A proline set between two lysines in a helix marks the binding site on the target, a GCN5-related N-acetyltransferase from Bacteroidota. All structures and binding outcomes here are predictions, untested by experiment.

Target: MNFKLIETDRLLLKGLSTEDMTAIFERNLKPKIKILLGHRSDEDYEKEYHKYKNGYASYNRSFMLFLLVDKASDKIIGRCGLHNWNVDHRRAEIGYGMEDETYKKQGLMSEAVEAIIAYGFEQMNLNRIEALVAPQNAASLKLLEKNNFVWEGVLRNHYYISGTFEDSVMFSKLQEEYLKEKK

Starting 67-residue minibinder: SLLSDAELEQVFEEMAEAYENGDFEKFDRLLDRALEKSADEEKVDKAVESIAEKSGGPKALPLEFVQ

Predicted structure:
């Protein structure tokens, strides 16, 4: 298996492609899958198993998932990744979540996101990274602003969550913008 | 041949020690042994979950241990 590893100041980001995740589920038993992927409960395992059973890989539905590992403790504290990866159109959507509450509000997710943006533009040769954010999610909005994402609009009633339709705000960043910032 | 209940419990204790000490190569070998030699996968699953919980959450194993 071909594992990607990105090191930041405080984190190791352990990358798992669509193919890597498929191989993990095909070749291992549940107890080992849970420890490899940082599942904290049978519920975590079942949710991810259903994604695997419903087909990770299809044409234009690839992803790169990163497990966030705290270097000081070796703990898996969260995830970040690029999903809905359309290889032909060179675009993907960035997503992220902290799974260990004790690690929130320390800039760790910002540190990971910056590294994943760089990976997407430099290693995956993406032209466009998209982000969809709930309008009330101030932390995520600030993170996108910090990384110079461009506001594009509001997707009305984009998600159906707990009996309510909710809007999403669309942001994007282009490879040429990223490369100008690096110079 | 399967491990007795007493032998399996000894494996779980060694797994917990290896995990706490960061000896993930030893942890992985013991886990594979437990999975091969136990008739009760759920018992192994509960032991692993308990070990990770007592460590304050799951630790990252080297991914080259994926079979």
């Amino acid at each position: 298996m071909n594992f990607k590893l990105i090191e930041t100041d405080r984190l190791l980001l352990k990358g798992l492609s669509t193919e890597d995740m498929t191989a993990i589920f095909e070749r291992n038993l549940k107890p080992k899958i849970k420890i490899l992927l940082g599942h904290r409960s049978d519920e975590d395992y079942e949710k991810e198993y259903h994604k695997y059973k419903n087909g990770y890989a299809s044409y234009n539905r690839s992803f790169m998932l990163f497990l966030l590992v705290d270097k000081a403790s070796d703990k898996i504290i969260g995830r970040c990744g690029l999903h809905n990866w359309n290889v032909d159109h060179r675009r993907a959507e960035i997503g992220y979540g902290m799974e260990d509450e004790t690690y929130k509000k320390q800039g760790l997710m910002s540190e990971a996101v910056e590294a994943i943006i760089a990976y997407g533009f430099e290693q995956m040769n993406l032209n466009r990274i998209e982000a969809l954010v709930a309008p009330q999610n101030a932390a995520s909005l600030k993170l996108l602003e910090k990384n110079n994402f461009v506001w594009e609009g509001v997707l009305r009633n984009h998600y159906y969550i707990s009996g309510t339709f909710e809007d999403s705000v669309m942001f994007s960043k282009l490879q040429e913008e990223y490369l100008k910032e690096k110079k | 041949s399967l491990l007795s209940d007493a032998e399996l419990e000894q494996v779980f204790e060694e797994m917990a020690e290896a995990y706490e000490n960061g000896d993930f190569e030893k942890f992985d070998r013991l886990l594979d042994r437990a999975l091969e030699k136990s008739a009760d996968e759920e018992k192994v699953d509960k032991a692993v979950e308990s070990i990770a919980e007592k460590s304050g959450g799951p630790k990252a194993l080297p991914l080259e241990f994926v079979q």

The binder's helices meet target Pro31, Lys32, Lys34 and Ile35, while its C-terminal loop runs past target Asp74, Ile76 and Lys14. Each mutant is made from the incumbent, the best design so far.

Under Leu35 to Met, Glu41 to Tyr and Lys59 to Asp, the interface is predicted to become far weaker. Binder Leu35 and Glu41 originally rest against target Pro31, and Lys59 against target Asp74. An aspartate at 59 might repel Asp74, but the mutant cannot be placed reliably, so the cause is uncertain.

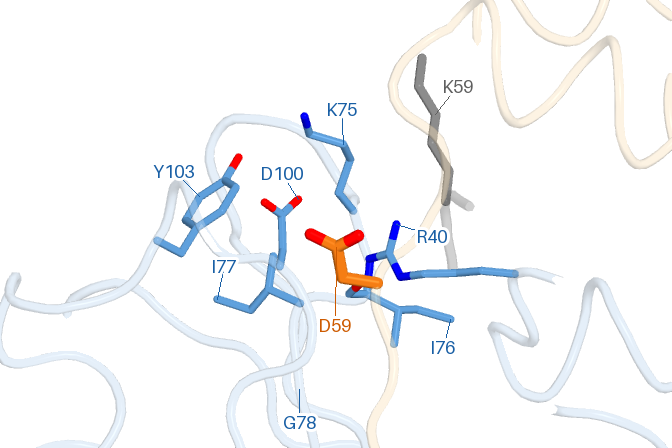
Lys59 to Asp on the incumbent's pose, with the old side chain gray, the new orange, and target residues including Lys75 and Asp100 blue. Here and below, any dashes link polar atoms that lie close in one sampled model; a bond that most other predictions lack is treated as absent in the text.

The complex bearing Asp45 to Ser and Leu63 to Asp is likely about as tight as the incumbent's. In helix 3, Ser45 replaces a salt bridge to target Lys34 with hydrogen bonds and removes a negative charge near target Asp42. In the loop, Asp63 gives up packing against target Leu16 but pairs with target Lys14. These trades may cancel, and neither substitution is kept.

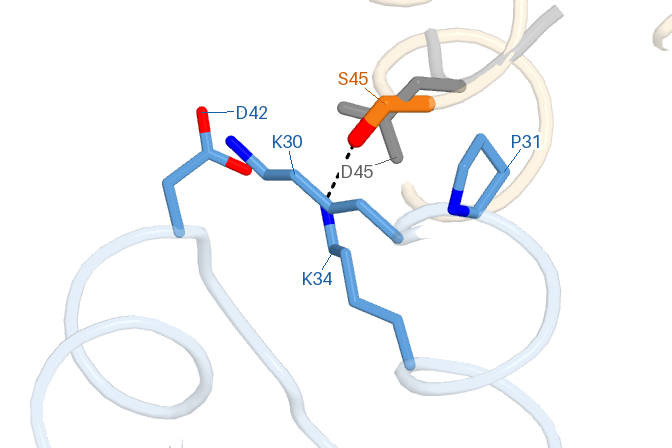
Asp45 to Ser beside target Pro31, Lys34 and Asp42.

Against the incumbent, Leu31 to Glu, Leu35 to Met and Ala60 to Arg are predicted to make a far poorer binder. No dependable binding mode emerges. Binder Leu31 originally lies against target Lys32, and Ala60 tucks against target Lys14, Val69 and Ile76, where a long cation may fit badly.

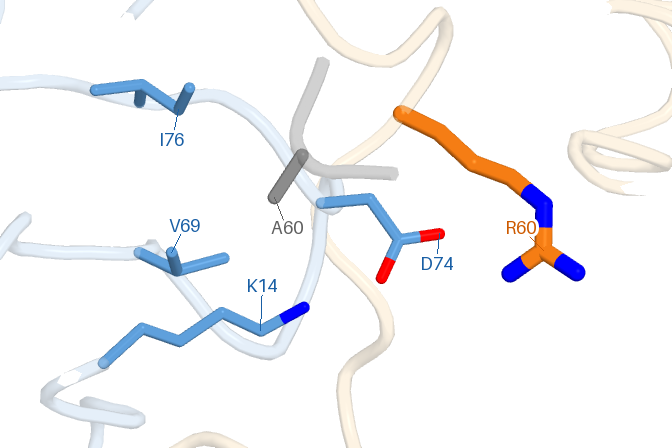
Ala60 to Arg on the incumbent's pose, with target Lys14, Val69, Asp74 and Ile76.

The mutant with Tyr19 to Arg, Ala52 to Met and Ala60 to Leu should bind far less avidly than the incumbent. Before substitution, binder Tyr19 contacts target Ile35 and Ala52 only grazes it. Crowding at loop position 60 is again plausible, but without a trustworthy model the three effects cannot be separated.

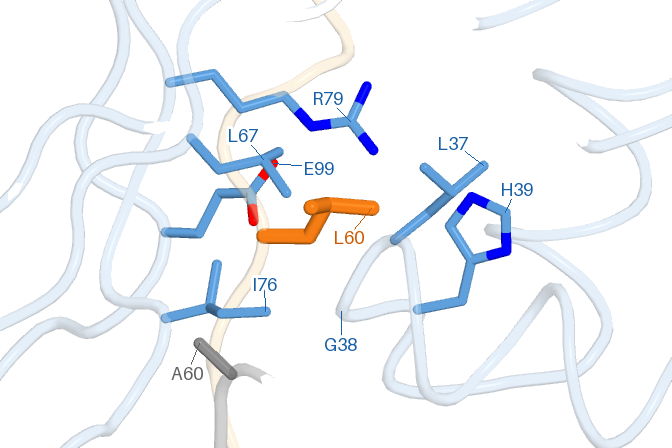
Ala60 to Leu on the incumbent's pose, with target Leu37, Leu67 and Ile76.

Computed binding for Val44 to Ile and Glu49 to Asp is essentially unaltered. In helix 3, the larger Ile44 makes fuller contact with target Pro31, while Asp49 preserves both the salt bridge to target Lys34 and the proximity to negatively charged target Asp42. The chemistry changes little, and the starting design remains the incumbent.

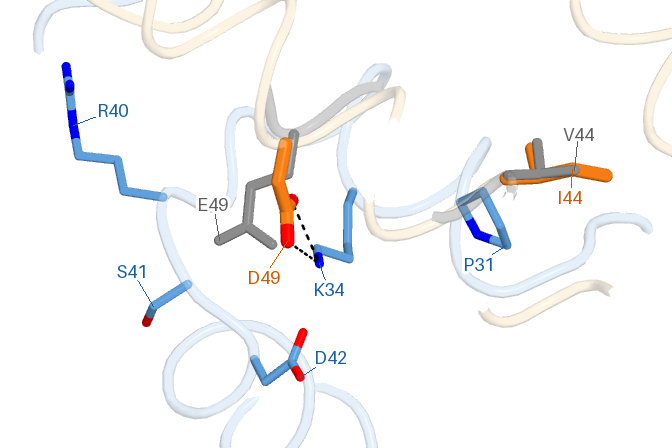
Glu49 to Asp and Val44 to Ile near target Pro31, Lys34 and Asp42.

Under Tyr19 to Phe, Gly56 to Glu and Leu61 to Met, the modelled interface becomes much weaker. The backbones of binder Gly56 and Leu61 originally hydrogen-bond to target Lys75 and Lys14, respectively. The mutant sits elsewhere, with Met61 against target Leu132 and Tyr159 and Phe19 against target Ala138, suggesting that the original fit is disrupted.

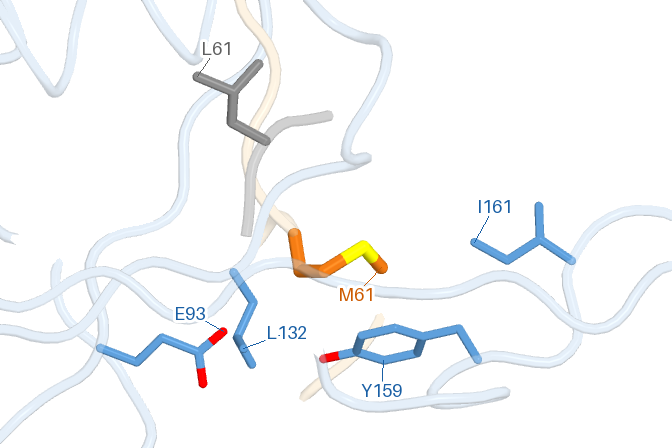
Leu61 to Met, with the incumbent laid onto the mutant's pose near target Leu132 and Tyr159.

The complex bearing Glu49 to Asp and Ala52 to Gln is likely tighter than the incumbent's. Gln52 reaches from helix 3 to target Ile35, which alanine scarcely meets, and Asp49 keeps the bridge to target Lys34. Binder Phe27 also replaces Tyr19 against Ile35. Since Asp49 appeared earlier in a neutral pair, better coverage of Ile35 is a plausible explanation, though Gln52 is not tested alone. Both substitutions are carried forward.

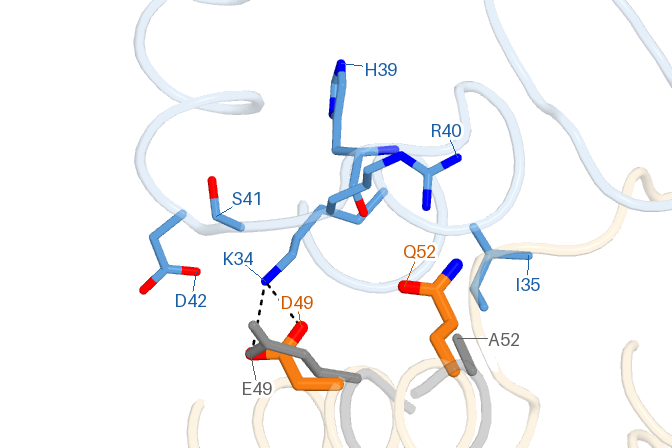
Glu49 to Asp and Ala52 to Gln beside target Lys34, Ile35 and Asp42.

Leu35 to Glu and Val44 to Ile are predicted to leave a poorer binder than this new incumbent. Glu35, in helix 2, gains a hydrogen bond to the backbone of target Lys32 but loses leucine's contact with target Pro31. Ile44 touches that proline just as valine does. Reduced cover of the proline ring may explain the decline.

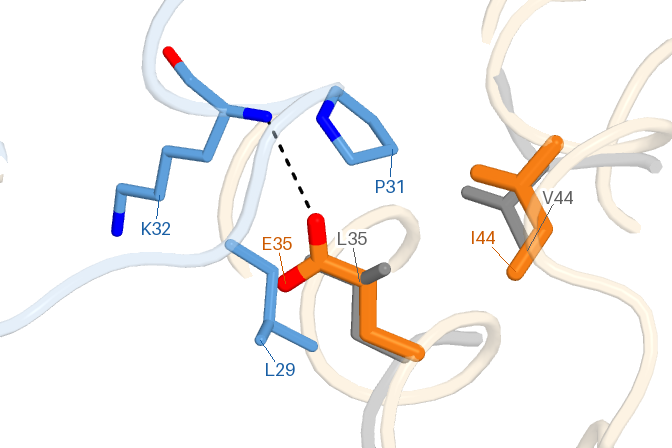
Leu35 to Glu and Val44 to Ile around target Leu29, Pro31 and Lys32.

The mutant with Leu35 to Glu, Asp45 to Ser and Gln67 to Asn should bind more avidly than the incumbent. This time Glu35 bonds to the backbone of target Lys32 while retaining contact with Leu29 and Pro31. Ser45 exchanges salt bridges to target Lys30 and Lys34 for hydrogen bonds to Lys34 and Asp42, probably relieving repulsion from the latter. Terminal Asn67 hydrogen-bonds to target Asn28 and Lys32, whereas glutamine hardly engages. All three substitutions are kept, their individual shares unresolved.

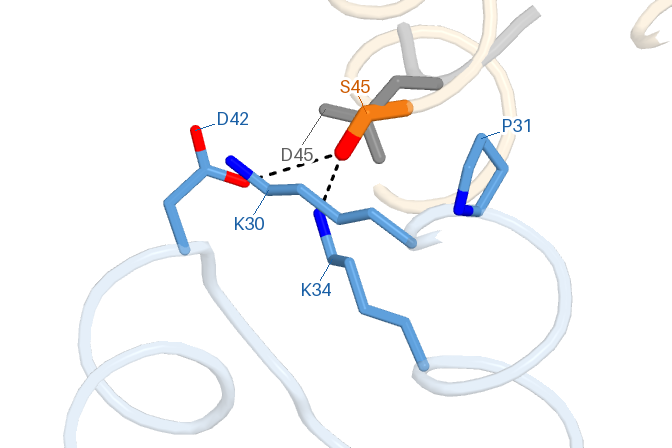
Asp45 to Ser among target Lys30, Pro31, Lys34 and Asp42.

Computed binding for Asp32 to Ala, Ser45 to Ala and Lys59 to Glu is far weaker, with no reliable placement. The alanines cannot supply Asp32's salt bridge to target Lys32 or Ser45's side-chain hydrogen bonds. Glu59 may also bring unfavorable charge near target Asp74.

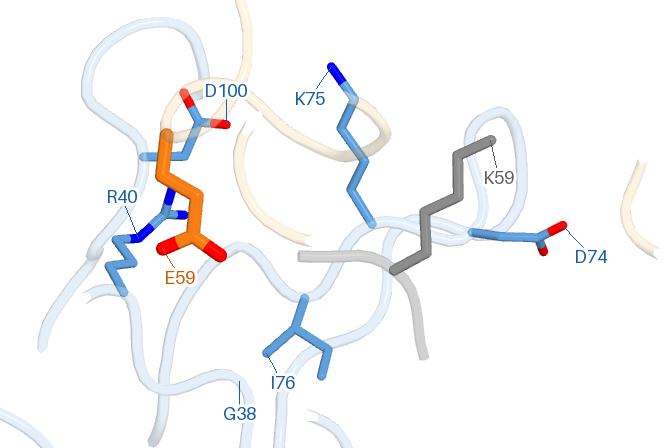
Lys59 to Glu on the incumbent's pose, near target Asp74, Lys75 and Asp100.

Under Val44 to Ala and Ala60 to Asp, the interface is expected to weaken greatly. Ala44 still meets target Pro31, and Asp60 gains a salt bridge to target Lys14 while losing contact with Ile76. Placing a carboxylate beside target Val69 and Asp74 may be costly, although the contacts alone do not explain so large a drop.

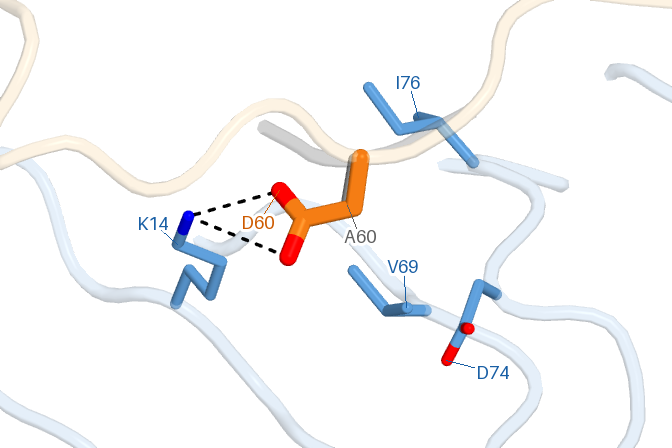
Ala60 to Asp beside target Lys14, Val69, Asp74 and Ile76.

The complex bearing Phe27 to Leu and Glu42 to Tyr is likely looser than the incumbent's. The smaller Leu27 barely reaches target Ile35, and Tyr42 forfeits a salt bridge to target Lys30. Binder Gln52 also leaves Ile35, and Asp32 loses its bridge to target Lys32, so both packing and charge pairing appear to suffer.

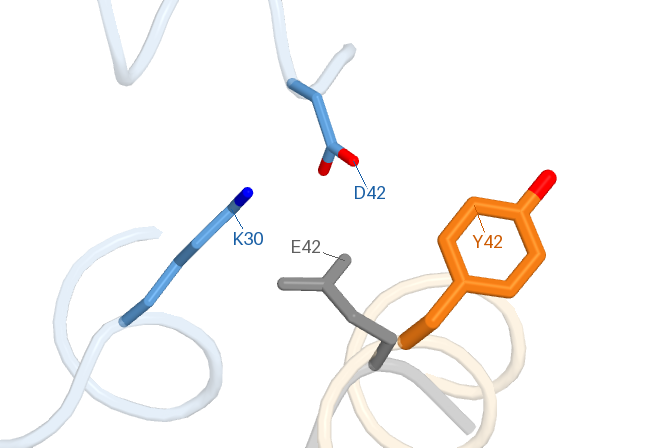
Glu42 to Tyr near target Lys30 and Asp42.

Against the incumbent, Glu42 to Arg and Ser45 to Ala are predicted to yield a much poorer binder. Arg42 finds no lasting partner in place of glutamate's bridge to target Lys30, and Ala45 loses the hydrogen bonds to target Lys34 and Asp42. Helix 3 probably depends on one or both of these polar anchors.

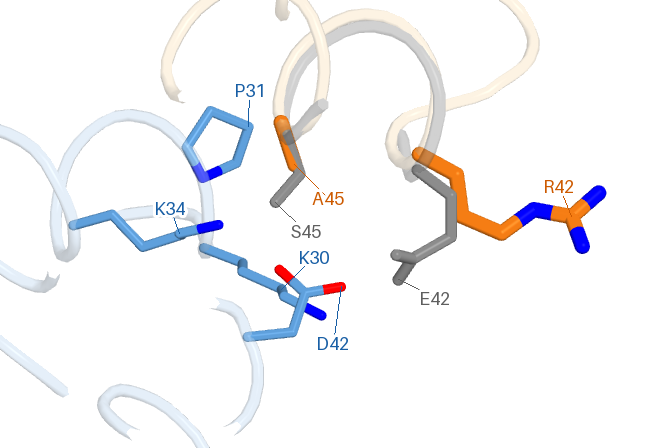
Ser45 to Ala and Glu42 to Arg with target Lys30, Lys34 and Asp42.

The mutant with Ala60 to Met and Pro62 to Gln should bind less avidly than the incumbent. Met60 contacts target Lys14 instead of Ile76, and Gln62 loses proline's faint contact with the target. Backbone hydrogen bonds from binder Leu61 to target Lys14 and from binder Phe65 to target Lys32 disappear, suggesting a displaced loop.

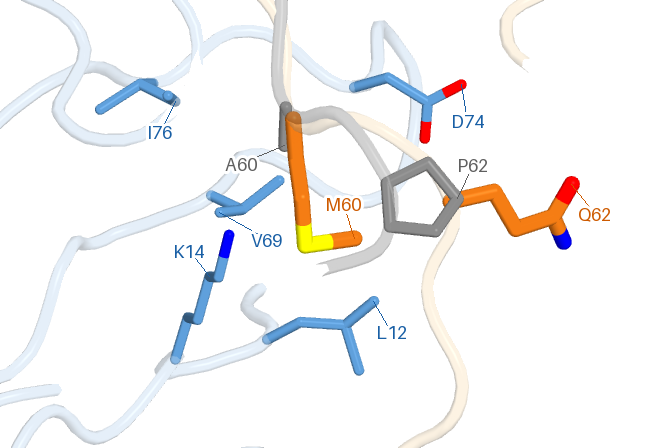
Ala60 to Met and Pro62 to Gln near target Lys14, Val69 and Ile76.

Computed binding for Glu42 to Tyr, Asp49 to Pro and Pro62 to Lys is far weaker. The acids that pair with target Lys30 and Lys34 are removed, proline may distort helix 3, and Lys62 could repel target Lys14. With no convincing model of the complex, these explanations remain tentative.

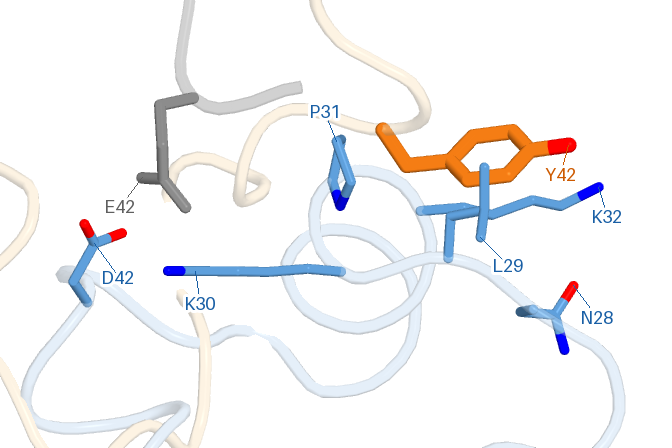
Glu42 to Tyr on the incumbent's pose, near target Lys30, Pro31 and Asp42.

The best design overall, predicted to bind better than the start, carries Leu35 to Glu, Asp45 to Ser, Glu49 to Asp, Ala52 to Gln and Gln67 to Asn.

Final sequence: SLLSDAELEQVFEEMAEAYENGDFEKFDRLLDRAEEKSADEEKVSKAVDSIQEKSGGPKALPLEFVN

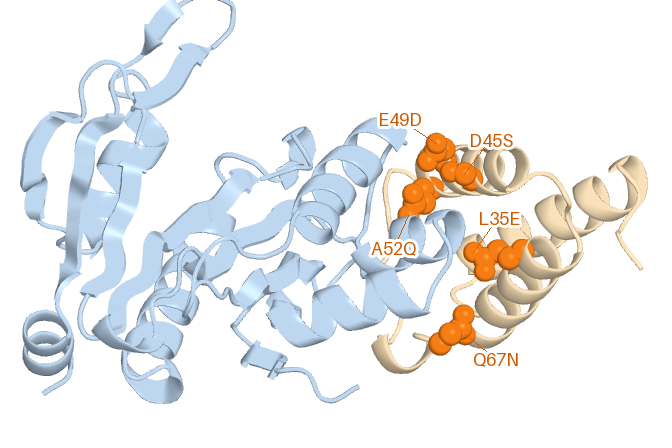
The final complex, with the target pale blue, the binder pale orange and the substituted side chains as orange spheres.

The predictions favor a binder that answers the target's lysines with acids: Asp28 and Asp32 for Lys32, Glu42 for Lys30, and Asp49 for Lys34. They favor the combination of a small, neutral hydrogen-bonding residue at binder position 45, beside target Asp42, with Glu35 and Asn67. Binder Phe27, Val48 and Gln52 supply the bulk and reach to cover target Ile35, while binder positions 35, 41 and 44 surround target Pro31.

In the binder's loop, the favored arrangement keeps Ala60 small, preserves the backbone hydrogen bonds, and lays Leu61, Leu63 and Val66 on nonpolar target residues, although Asp63 is tolerated in one pairing. The models argue against larger or charged residues at 60, acids at 59, alanine at 45, and replacing Glu42 or Pro62, with the caution that each of these is seen only alongside other substitutions.